Biochemist: An arginine stands on a helix of our target, beside a hydrophobic patch. The protein is 4a-hydroxytetrahydrobiopterin dehydratase from Candidatus Kaiserbacteria, and the binder is an antibody Fv, numbered sequentially along each chain.

Target sequence: MKNDWIEVDNTLQKTFALSDFKEALAFTNMVGEIAERLQHHPDICIKDFNKVSIATSTHEEGNIITTKDRDLVDAIDNLNIS

Starting antibody: VH: QVQLKQSDAELVKPGASVKISCKASGYTSTFYVWHWVKQKPEQGLDWIGYIFLETPFTKYNEKFKDKVTLTADKSSSTASMHLNSLTSEDSAVYFCKRAEKKKLYWGQGTTLTVSS VL: DILMTQSHKFMSTSVGDRVSITCKASQDIDNKVAWYQQKPGRSPKVLIYSASNRETGVPDRFTGSGSGTDFTLTISNVQSEDLTDYFCQQTSIFPLTFGVGTKLELK

The predicted pose of the binder on its target:
């Protein structure tokens, strides 16, 4: 799938393209709310004006991918804002 | 089994207001965006907007900004669309939609008829 | 707003045929197109997302292609249940917009 998460250096990563900078900020805030509820926080970066890059791993388990990361990415994918 | 169940059909007079609801069940996450869509007979679909409950964030198609107000209630897993100052142009079928595990789910539709 | 144009409101075909339904965006939207099927009195059903990815449970006779501004939904080996409405949607830029649809009819 073209928009699937990829595994890079023991992280799950995906870049989302939004309509504009305001929508990228809104998306980032939605991911932030998910991260707070799950108590598992990714790296979030807005770049290229309308791109939001997300990377997640479990630092307390030695920077590997765990079910915490998989639950986070599933919740983010369920947003489906477009 | 994921399901979106919408409120029953409405027949209303011009100038009135109406609330159309969409109740979600079977979802494994509470972090969702509800989209709303309008479909007039023999015409295309119009995207109305979305609501994300947690904050909330709302986004409206400018075409509907003064007609529609979106709300949602976390405790009942129900999103609602309020339409004001109804005219015959508002007669349509209205759908809600959400995602679960990369699949899109649509409500069954709510028919609104505005008749004098 | 991005205009999604389906140039044929009606298309005639026969069971067993191959038919292609087209959709043109008024500006480049990369692959940000979904295709829907809708039967009378029913809610829309997504067939294709991201221009070419088939939704789970959709028969493989449905294929999507294209990028940029020109997109195609192809139905191979048309079945009687396929004789209904199809429309595209762009998912790139708000407001999200739909084509007016193409009704596939028996020749």
């Amino acid at each position: 799938m073209k928009n699937d998460w990829i595994e890079v250096d023991n992280t799950l990563q995906k870049t989302f393209a939004l309509s504009d900078f305001k929508e990228a900020l809104a998306f980032t805030n939605m991911v932030g709310e998910i991260a707070e509820r799950l108590q598992h926080h990714p790296d979030i970066c807005i770049k290229d004006f309308n791109k939001v890059s997300i990377a997640t791993s479990t630092h307390e388990e030695g920077n590997i991918i765990t079910t915490k990361d998989r639950d986070l990415v599933d919740a983010i994918d369920n947003l489906n804002i477009s | 089994q994921v399901q979106l169940k919408q409120s029953d059909a409405e027949l209303v007079k011009p100038g009135a207001s109406v609330k159309i609801s969409c109740k979600a069940s079977g979802y494994t996450s509470t972090f969702y965006v509800w989209h709303w869509v309008k479909q007039k007979p023999e015409q295309g679909l119009d995207w109305i907007g979305y609501i994300f409950l947690e904050t909330p964030f709302t986004k409206y198609n400018e075409k509907f900004k003064d007609k529609v107000t979106l709300t949602a209630d976390k405790s009942s897993s129900t999103a609602s669309m309020h339409l004001n100052s109804l005219t015959s142009e508002d007669s349509a079928v209205y759908f809600c939609k959400r995602a679960e595990k990369k699949k899109l789910y649509w409500g069954q539709g709510t028919t609104l008829t505005v008749s004098s | 707003d991005i205009l999604m144009t389906q140039s044929h409101k009606f298309m005639s075909t026969s069971v067993g045929d191959r038919v292609s339904i087209t959709c043109k965006a008024s500006q480049d939207i990369d692959n940000k197109v979904a295709w829907y099927q809708q039967k009378p009195g029913r809610s829309p059903k997504v067939l294709i997302y991201s221009a070419s990815n088939r939704e789970t449970g959709v028969p493989d006779r449905f294929t999507g292609s294209g990028s940029g501004t020109d997109f195609t939904l192809t139905i191979s080996n048309v079945q009687s249940e396929d004789l209904t409405d199809y429309f595209c949607q762009q998912t790139s830029i708000f407001p999200l917009t739909f084509g007016v649809g193409t009704k596939l009819e028996l020749k």

Structural biologist: Every structure and binding outcome we discuss is computed, not measured.

Biochemist: The first trial changes heavy-chain Glu54 to Ala. The glutamate lies against target Glu33 and forms a salt bridge with that arginine, Arg37. What happens?

Structural biologist: The edit is predicted to weaken binding greatly. Alanine still touches Glu33, but the bridge disappears and the antibody shifts. In this setting, probably nothing compensates for the lost charge pair.

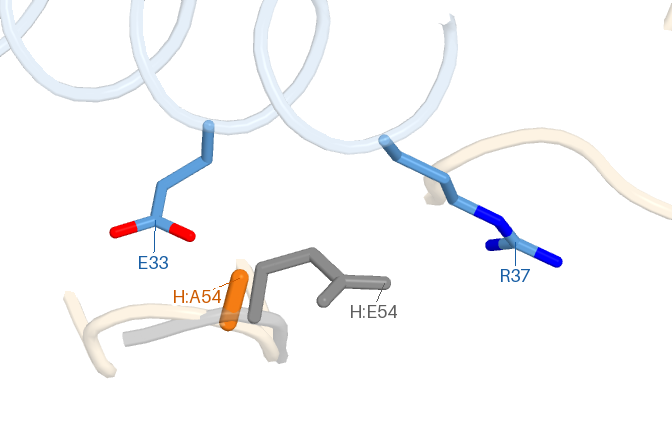
Heavy-chain Glu54 to Ala near Glu33 and Arg37, with the old side chain gray, the new one orange and target residues blue. Here and below, any dashes link polar atoms that lie close in one sampled model; the text counts only contacts that most of the models share.

Biochemist: What about heavy-chain Phe31 to Ile and Phe52 to Ile, with light-chain Asn53 to His? Phe31 covers target Ile34, Arg37 and Leu38; Phe52 meets Met30, Glu33 and Leu79; Asn53 grazes Lys2.

Structural biologist: That is a far poorer predicted binder, with no reliable placement. Removing two rings may hollow out the interface, though the edits cannot be separated.

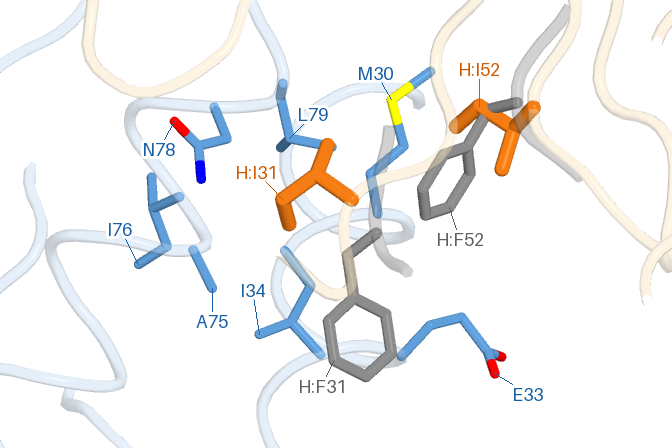
Heavy-chain Phe31 to Ile and Phe52 to Ile, overlaid on the earlier pose, near target Met30, Ile34 and Leu79.

Biochemist: Suppose we take heavy-chain Phe31 to Tyr, light-chain Asn53 to Thr and light-chain Phe94 to Met. Phe94 rests on target Glu23, and its backbone hydrogen-bonds to Ser19.

Structural biologist: The combination is predicted to be very harmful. The docking is too uncertain to show which edit matters.

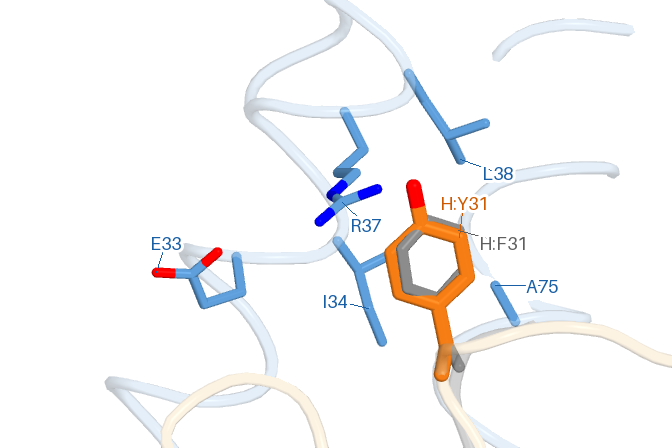
Heavy-chain Phe31 to Tyr near target Ile34, Arg37 and Leu38.

Biochemist: And heavy-chain Lys102 to His with light-chain Leu96 to Ser? The lysine pairs with target Asp4 and touches Asp77; the leucine meets Ser82.

Structural biologist: They are predicted to weaken binding. The pose moves, and histidine hydrogen-bonds to target Asp74 and the Met1 backbone, while serine makes no lasting contact. The lost salt bridge or the lost leucine packing could be responsible.

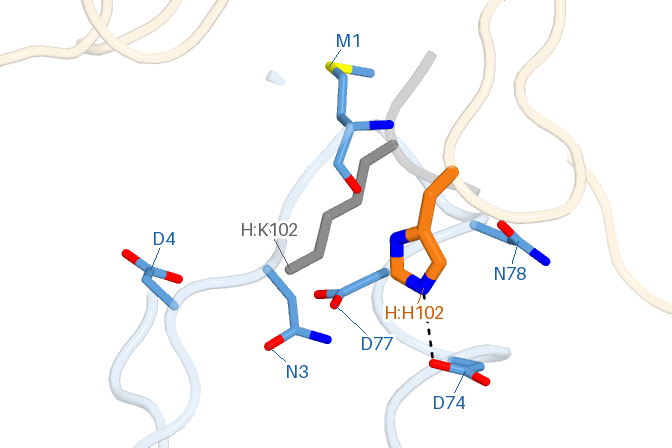
Heavy-chain Lys102 to His near target Met1, Asp4, Asp74 and Asp77.

Biochemist: How does heavy-chain Phe31 to Ser fare alone, on the patch around target Ile34?

Structural biologist: It is a much poorer predicted binder, without a dependable pose. A small polar side chain presumably cannot cover that hydrophobic surface.

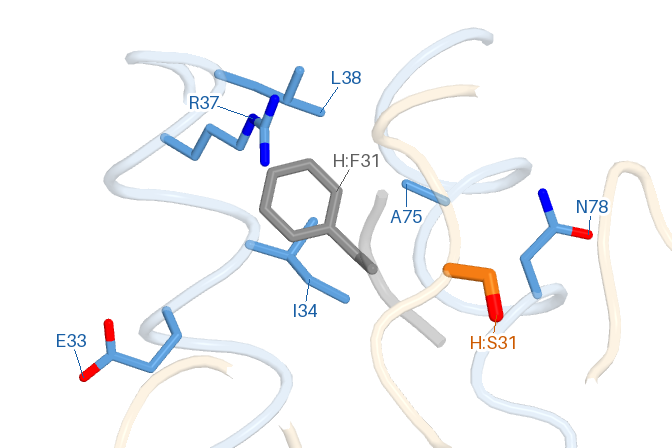
Heavy-chain Phe31 to Ser near target Ile34, Arg37 and Leu38.

Biochemist: Consider heavy-chain Val33 to Phe and Leu104 to Lys, plus light-chain Tyr49 to Gly. Val33 contacts target Leu79 and Ile81, Leu104 brushes Asn80, and Tyr49 has no stable contact.

Structural biologist: Predicted binding weakens sharply, and no convincing complex emerges. Crowding at position 33 is one possibility, but any of the edits could contribute.

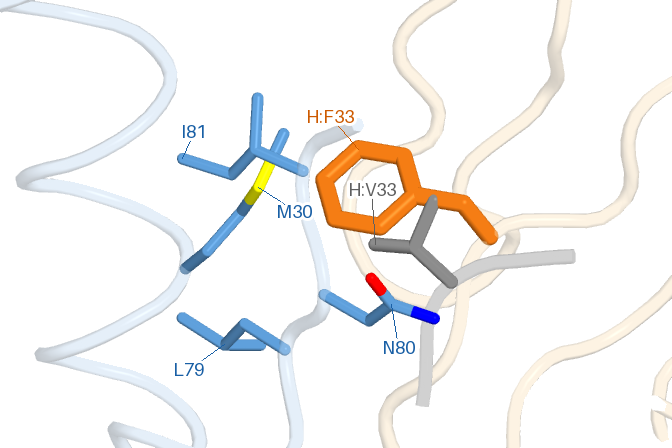
Heavy-chain Val33 to Phe near target Leu79 and Ile81.

Biochemist: What of heavy-chain Leu53 to Pro with light-chain Leu96 to Phe? Leu53 makes no consistent target contact, and Leu96 sits against target Ser82.

Structural biologist: The pair is predicted to be helpful and is carried forward as the parent sequence, our best so far. Proline stays off the target, and the new ring only grazes Ile81. However, heavy-chain Phe31 gains a backbone hydrogen bond to target Asn78, and heavy-chain Tyr50 now contacts Ile81. The benefit may be indirect, through loop shape.

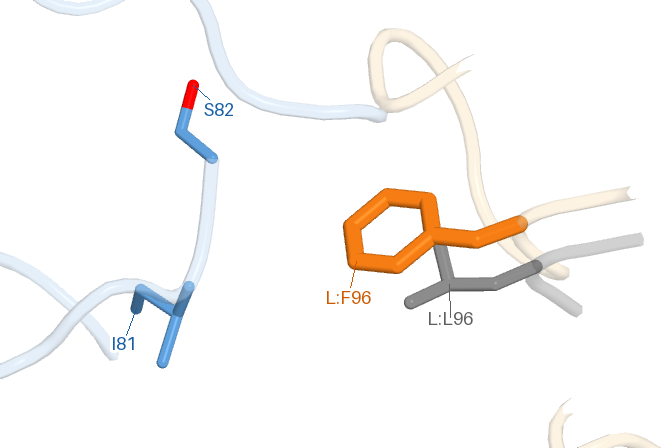
Light-chain Leu96 to Phe near target Ile81 and Ser82.

Biochemist: On that parent sequence, what does heavy-chain Phe31 to Tyr do alone? The ring still covers target Ile34, Arg37 and Leu38.

Structural biologist: It is predicted to be very harmful, and the placement becomes uncertain. The added hydroxyl may fit poorly against this largely nonpolar patch.

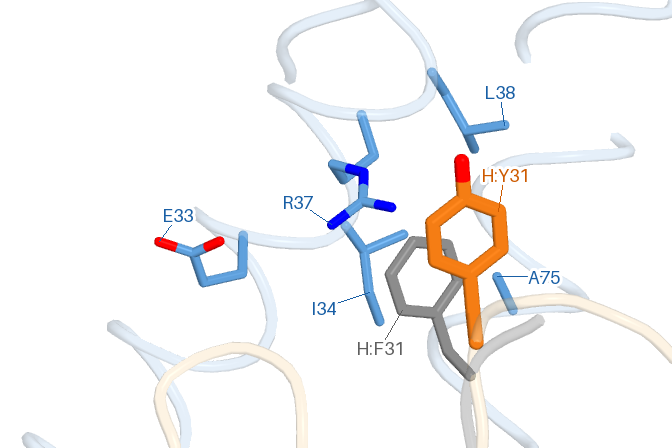
Heavy-chain Phe31 to Tyr near target Ile34, Arg37 and Leu38.

Biochemist: And heavy-chain Phe52 to Pro, where the ring lies on target Met30 and Leu79?

Structural biologist: The result is a far poorer predicted binder, with no trustworthy pose. Proline likely gives up hydrophobic coverage and may distort the loop.

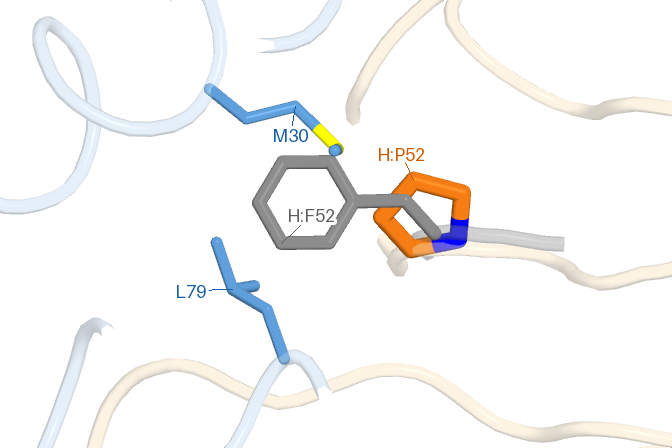
Heavy-chain Phe52 to Pro near target Met30 and Leu79.

Biochemist: Nearby, heavy-chain Phe57 touches target Ala26 and Met30. What follows from Phe57 to Gln?

Structural biologist: This edit is predicted to strengthen binding and joins the parent sequence. Glutamine keeps only the Met30 contact, so the contacts do not explain the gain. Perhaps the position is exposed enough to favor a polar group.

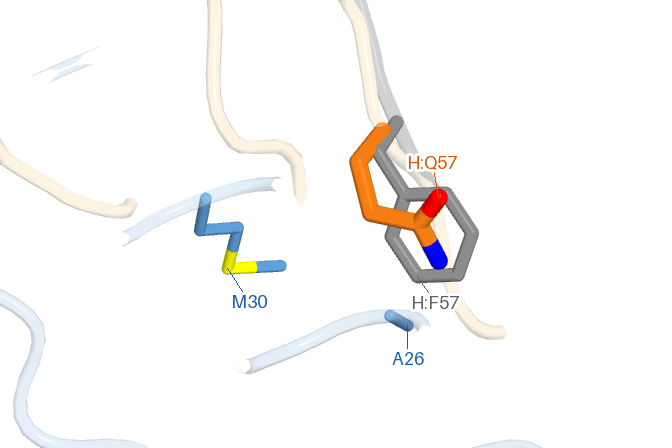
Heavy-chain Phe57 to Gln near target Ala26 and Met30.

Biochemist: Take heavy-chain Lys102 to Trp, with light-chain Asn53 to Glu and Ile93 to Thr. The old residues just brush target Met1, Lys2 and Ser19, respectively.

Structural biologist: Together they are predicted to be harmful. Tryptophan lies against Met1 and Asp74, with a backbone hydrogen bond to Met1; glutamate forms a salt bridge with Lys2; threonine still grazes Ser19. These added contacts leave the decline unexplained.

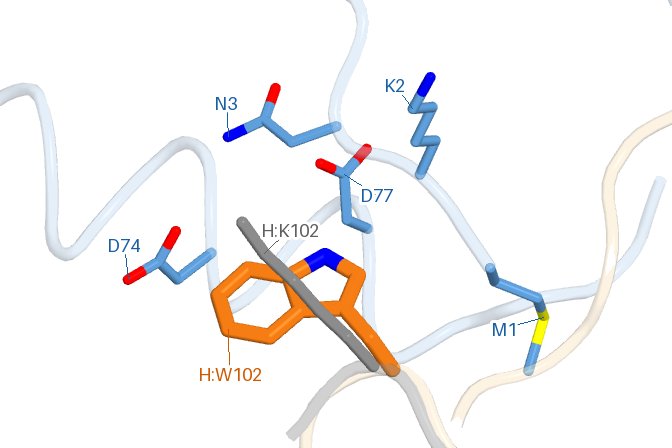
Heavy-chain Lys102 to Trp near target Met1 and Asp74.

Biochemist: With Gln57 in the heavy chain, what about heavy-chain Phe31 to Tyr again? Phe31 has its usual patch and its backbone bond to target Asn78.

Structural biologist: It is predicted to weaken binding severely. Tyrosine keeps Ile34 and Arg37 but loses Leu38 and that bond, suggesting that the hydroxyl changes how the ring sits.

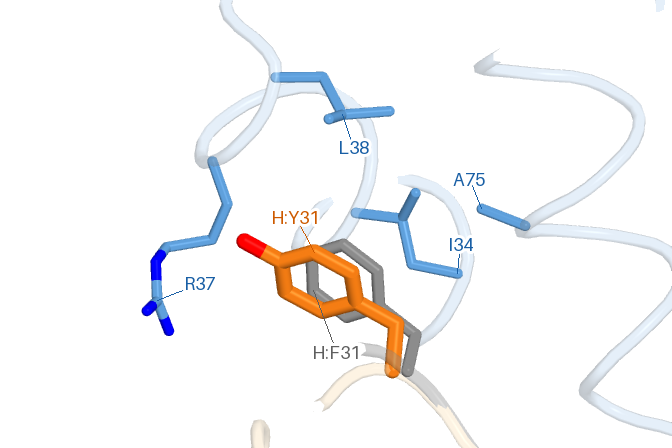
Heavy-chain Phe31 to Tyr near target Ile34, Arg37 and Leu38.

Biochemist: Now heavy-chain Phe31 to Leu and Tyr50 to Trp, with light-chain Tyr49 to Ser? Tyr50 contacts target Met30 and Ile81, and Tyr49 skims Lys2.

Structural biologist: We get a much poorer predicted binder. Leucine loses target Leu38 and the Asn78 bond, tryptophan loses Ile81, and serine only brushes Met1. Light-chain Phe94 also lets go of target Ser19. Several losses probably add up.

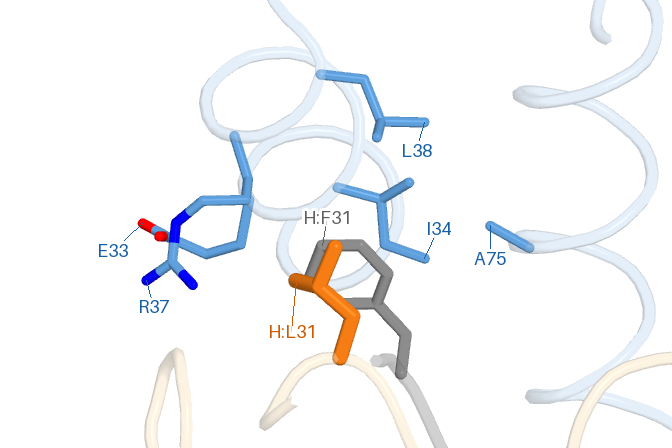
Heavy-chain Phe31 to Leu near target Ile34, Arg37 and Leu38.

Biochemist: What about heavy-chain Glu54 to Lys and Lys102 to His? Glu54 pairs with target Arg37 but sits near the like-charged Glu33, while Lys102 grazes Met1.

Structural biologist: That pair is predicted to be very harmful. Histidine settles against Met1, and the new lysine touches Glu33 but brings positive charge close to Arg37. Trading attraction for repulsion is a plausible cause.

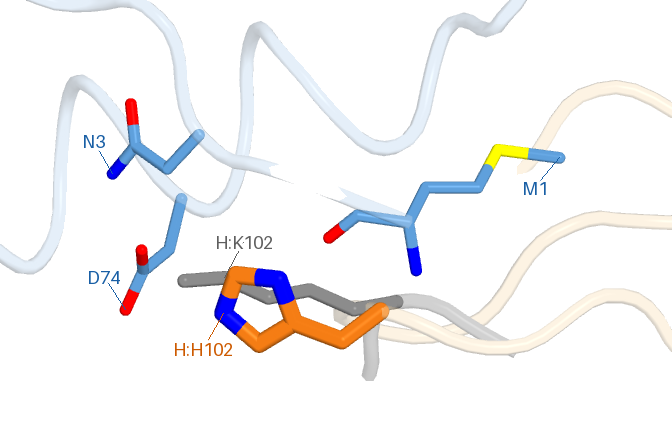
Heavy-chain Lys102 to His near target Met1 and Asp74.

Biochemist: And heavy-chain Lys102 to His alone, from that same faint contact?

Structural biologist: It is predicted to be harmless, with no real gain, so the parent sequence stays. Histidine touches target Met1 and Asp77 and hydrogen-bonds to Asp74. This tolerance points to heavy-chain Lys54 as the main problem in the previous trial.

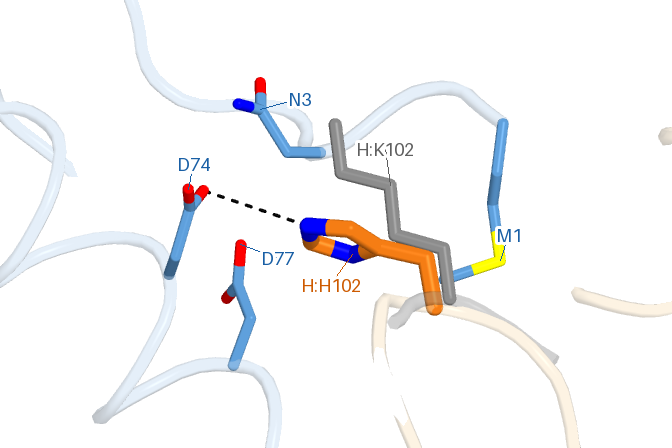
Heavy-chain Lys102 to His near target Met1, Asp74 and Asp77.

Biochemist: How does heavy-chain Phe31 to Trp fare on target Ile34, Arg37 and Leu38?

Structural biologist: It gives a poorer predicted binder, though the drop is smaller than with tyrosine alone. Tryptophan keeps all those neighbors but loses the backbone bond to target Asn78. The patch seems to accept a larger ring imperfectly.

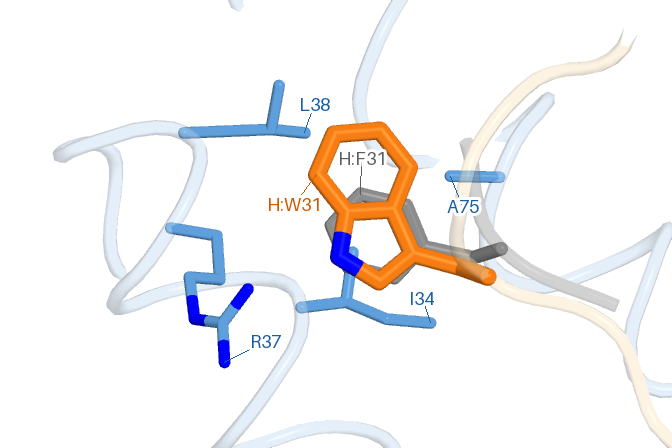
Heavy-chain Phe31 to Trp near target Ile34, Arg37 and Leu38.

Biochemist: Suppose heavy-chain Phe31 to Tyr comes with heavy-chain Gln57 to Tyr and Ala99 to Val. Gln57 touches target Met30, and Ala99 touches Asn80.

Structural biologist: The set is predicted to weaken binding. Tyr31 covers the patch without the Asn78 bond, Tyr57 adds target Ala26 and a hydrogen bond to Glu23, and valine keeps Asn80. The companion edits may partly offset the cost of Tyr31.

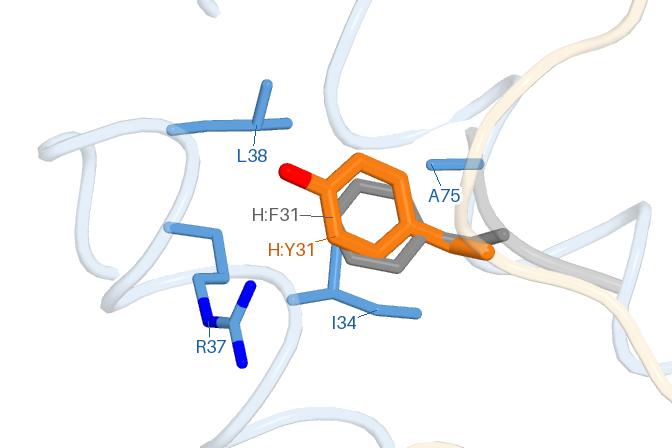
Heavy-chain Phe31 to Tyr near target Ile34, Arg37 and Leu38.

Biochemist: What about heavy-chain Thr28 to Asp, Glu54 to Ala and Thr55 to Leu? Thr28 has no regular contact, Glu54 pairs with target Arg37 beside Glu33, and Thr55 touches Glu33.

Structural biologist: This is a better predicted binder and becomes the parent sequence. Leucine spreads across target Asn29, Met30 and Glu33, alanine touches Glu33, and aspartate just reaches Arg37. The pose shifts: heavy-chain Phe31 gains Glu33 while losing Leu38 and the Asn78 bond, and heavy-chain Lys97 hydrogen-bonds to the target's Ser82 backbone. Broader packing and less repulsion from Glu33 may outweigh the lost bridge. Ala54 alone was predicted to harm the starting antibody, so context evidently matters, and no single edit earns the credit.

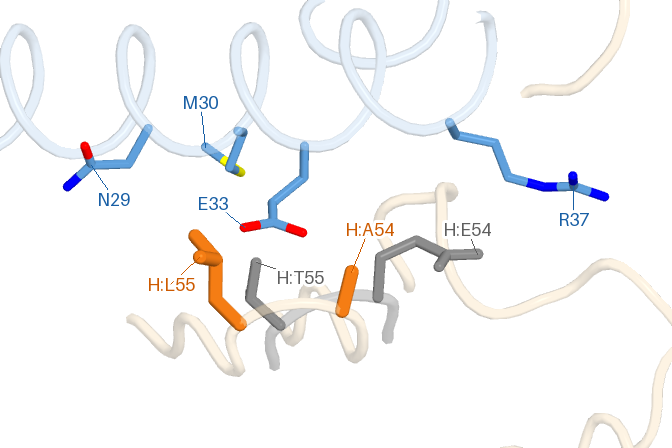
Heavy-chain Thr55 to Leu and Glu54 to Ala near target Asn29, Met30, Glu33 and Arg37.

Biochemist: Which design is best overall?

Structural biologist: That last one, a far better predicted binder than the start, with a confidently modelled interface. It carries heavy-chain Asp28, Pro53, Ala54, Leu55 and Gln57, plus light-chain Phe96.

Final antibody: VH: QVQLKQSDAELVKPGASVKISCKASGYDSTFYVWHWVKQKPEQGLDWIGYIFPALPQTKYNEKFKDKVTLTADKSSSTASMHLNSLTSEDSAVYFCKRAEKKKLYWGQGTTLTVSS VL: DILMTQSHKFMSTSVGDRVSITCKASQDIDNKVAWYQQKPGRSPKVLIYSASNRETGVPDRFTGSGSGTDFTLTISNVQSEDLTDYFCQQTSIFPFTFGVGTKLELK

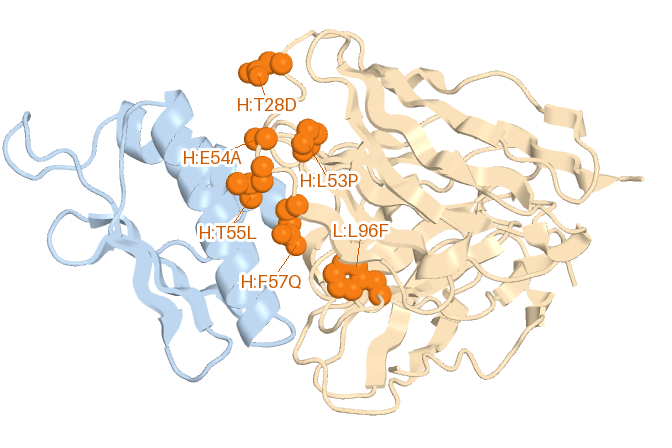
The final complex, with the target pale blue, the binder pale orange and side chains that differ from the start as orange spheres.

Biochemist: So what does this target want?

Structural biologist: The predictions favor phenylalanines at heavy-chain 31, over target Ile34 and Arg37, and heavy-chain 52, over Met30 and Leu79. Along the same helix they favor glutamine at heavy-chain 57, and leucine at 55 together with Ala54 and Asp28. Light-chain Phe96, near the target's C-terminus, is favored together with heavy-chain Pro53.

Polar contacts complete the modelled interface: heavy-chain Tyr50 and Lys59 hold target Glu23, and heavy-chain Lys102 pairs with Asp74, though histidine there was tolerated.

The predictions argue against replacing either central phenylalanine, even with tyrosine at 31, against positive charge at heavy-chain 54 beside target Arg37, and against removing that position's salt bridge without compensating changes. Extra contacts at the target's N-terminus bring no predicted gain in these trials.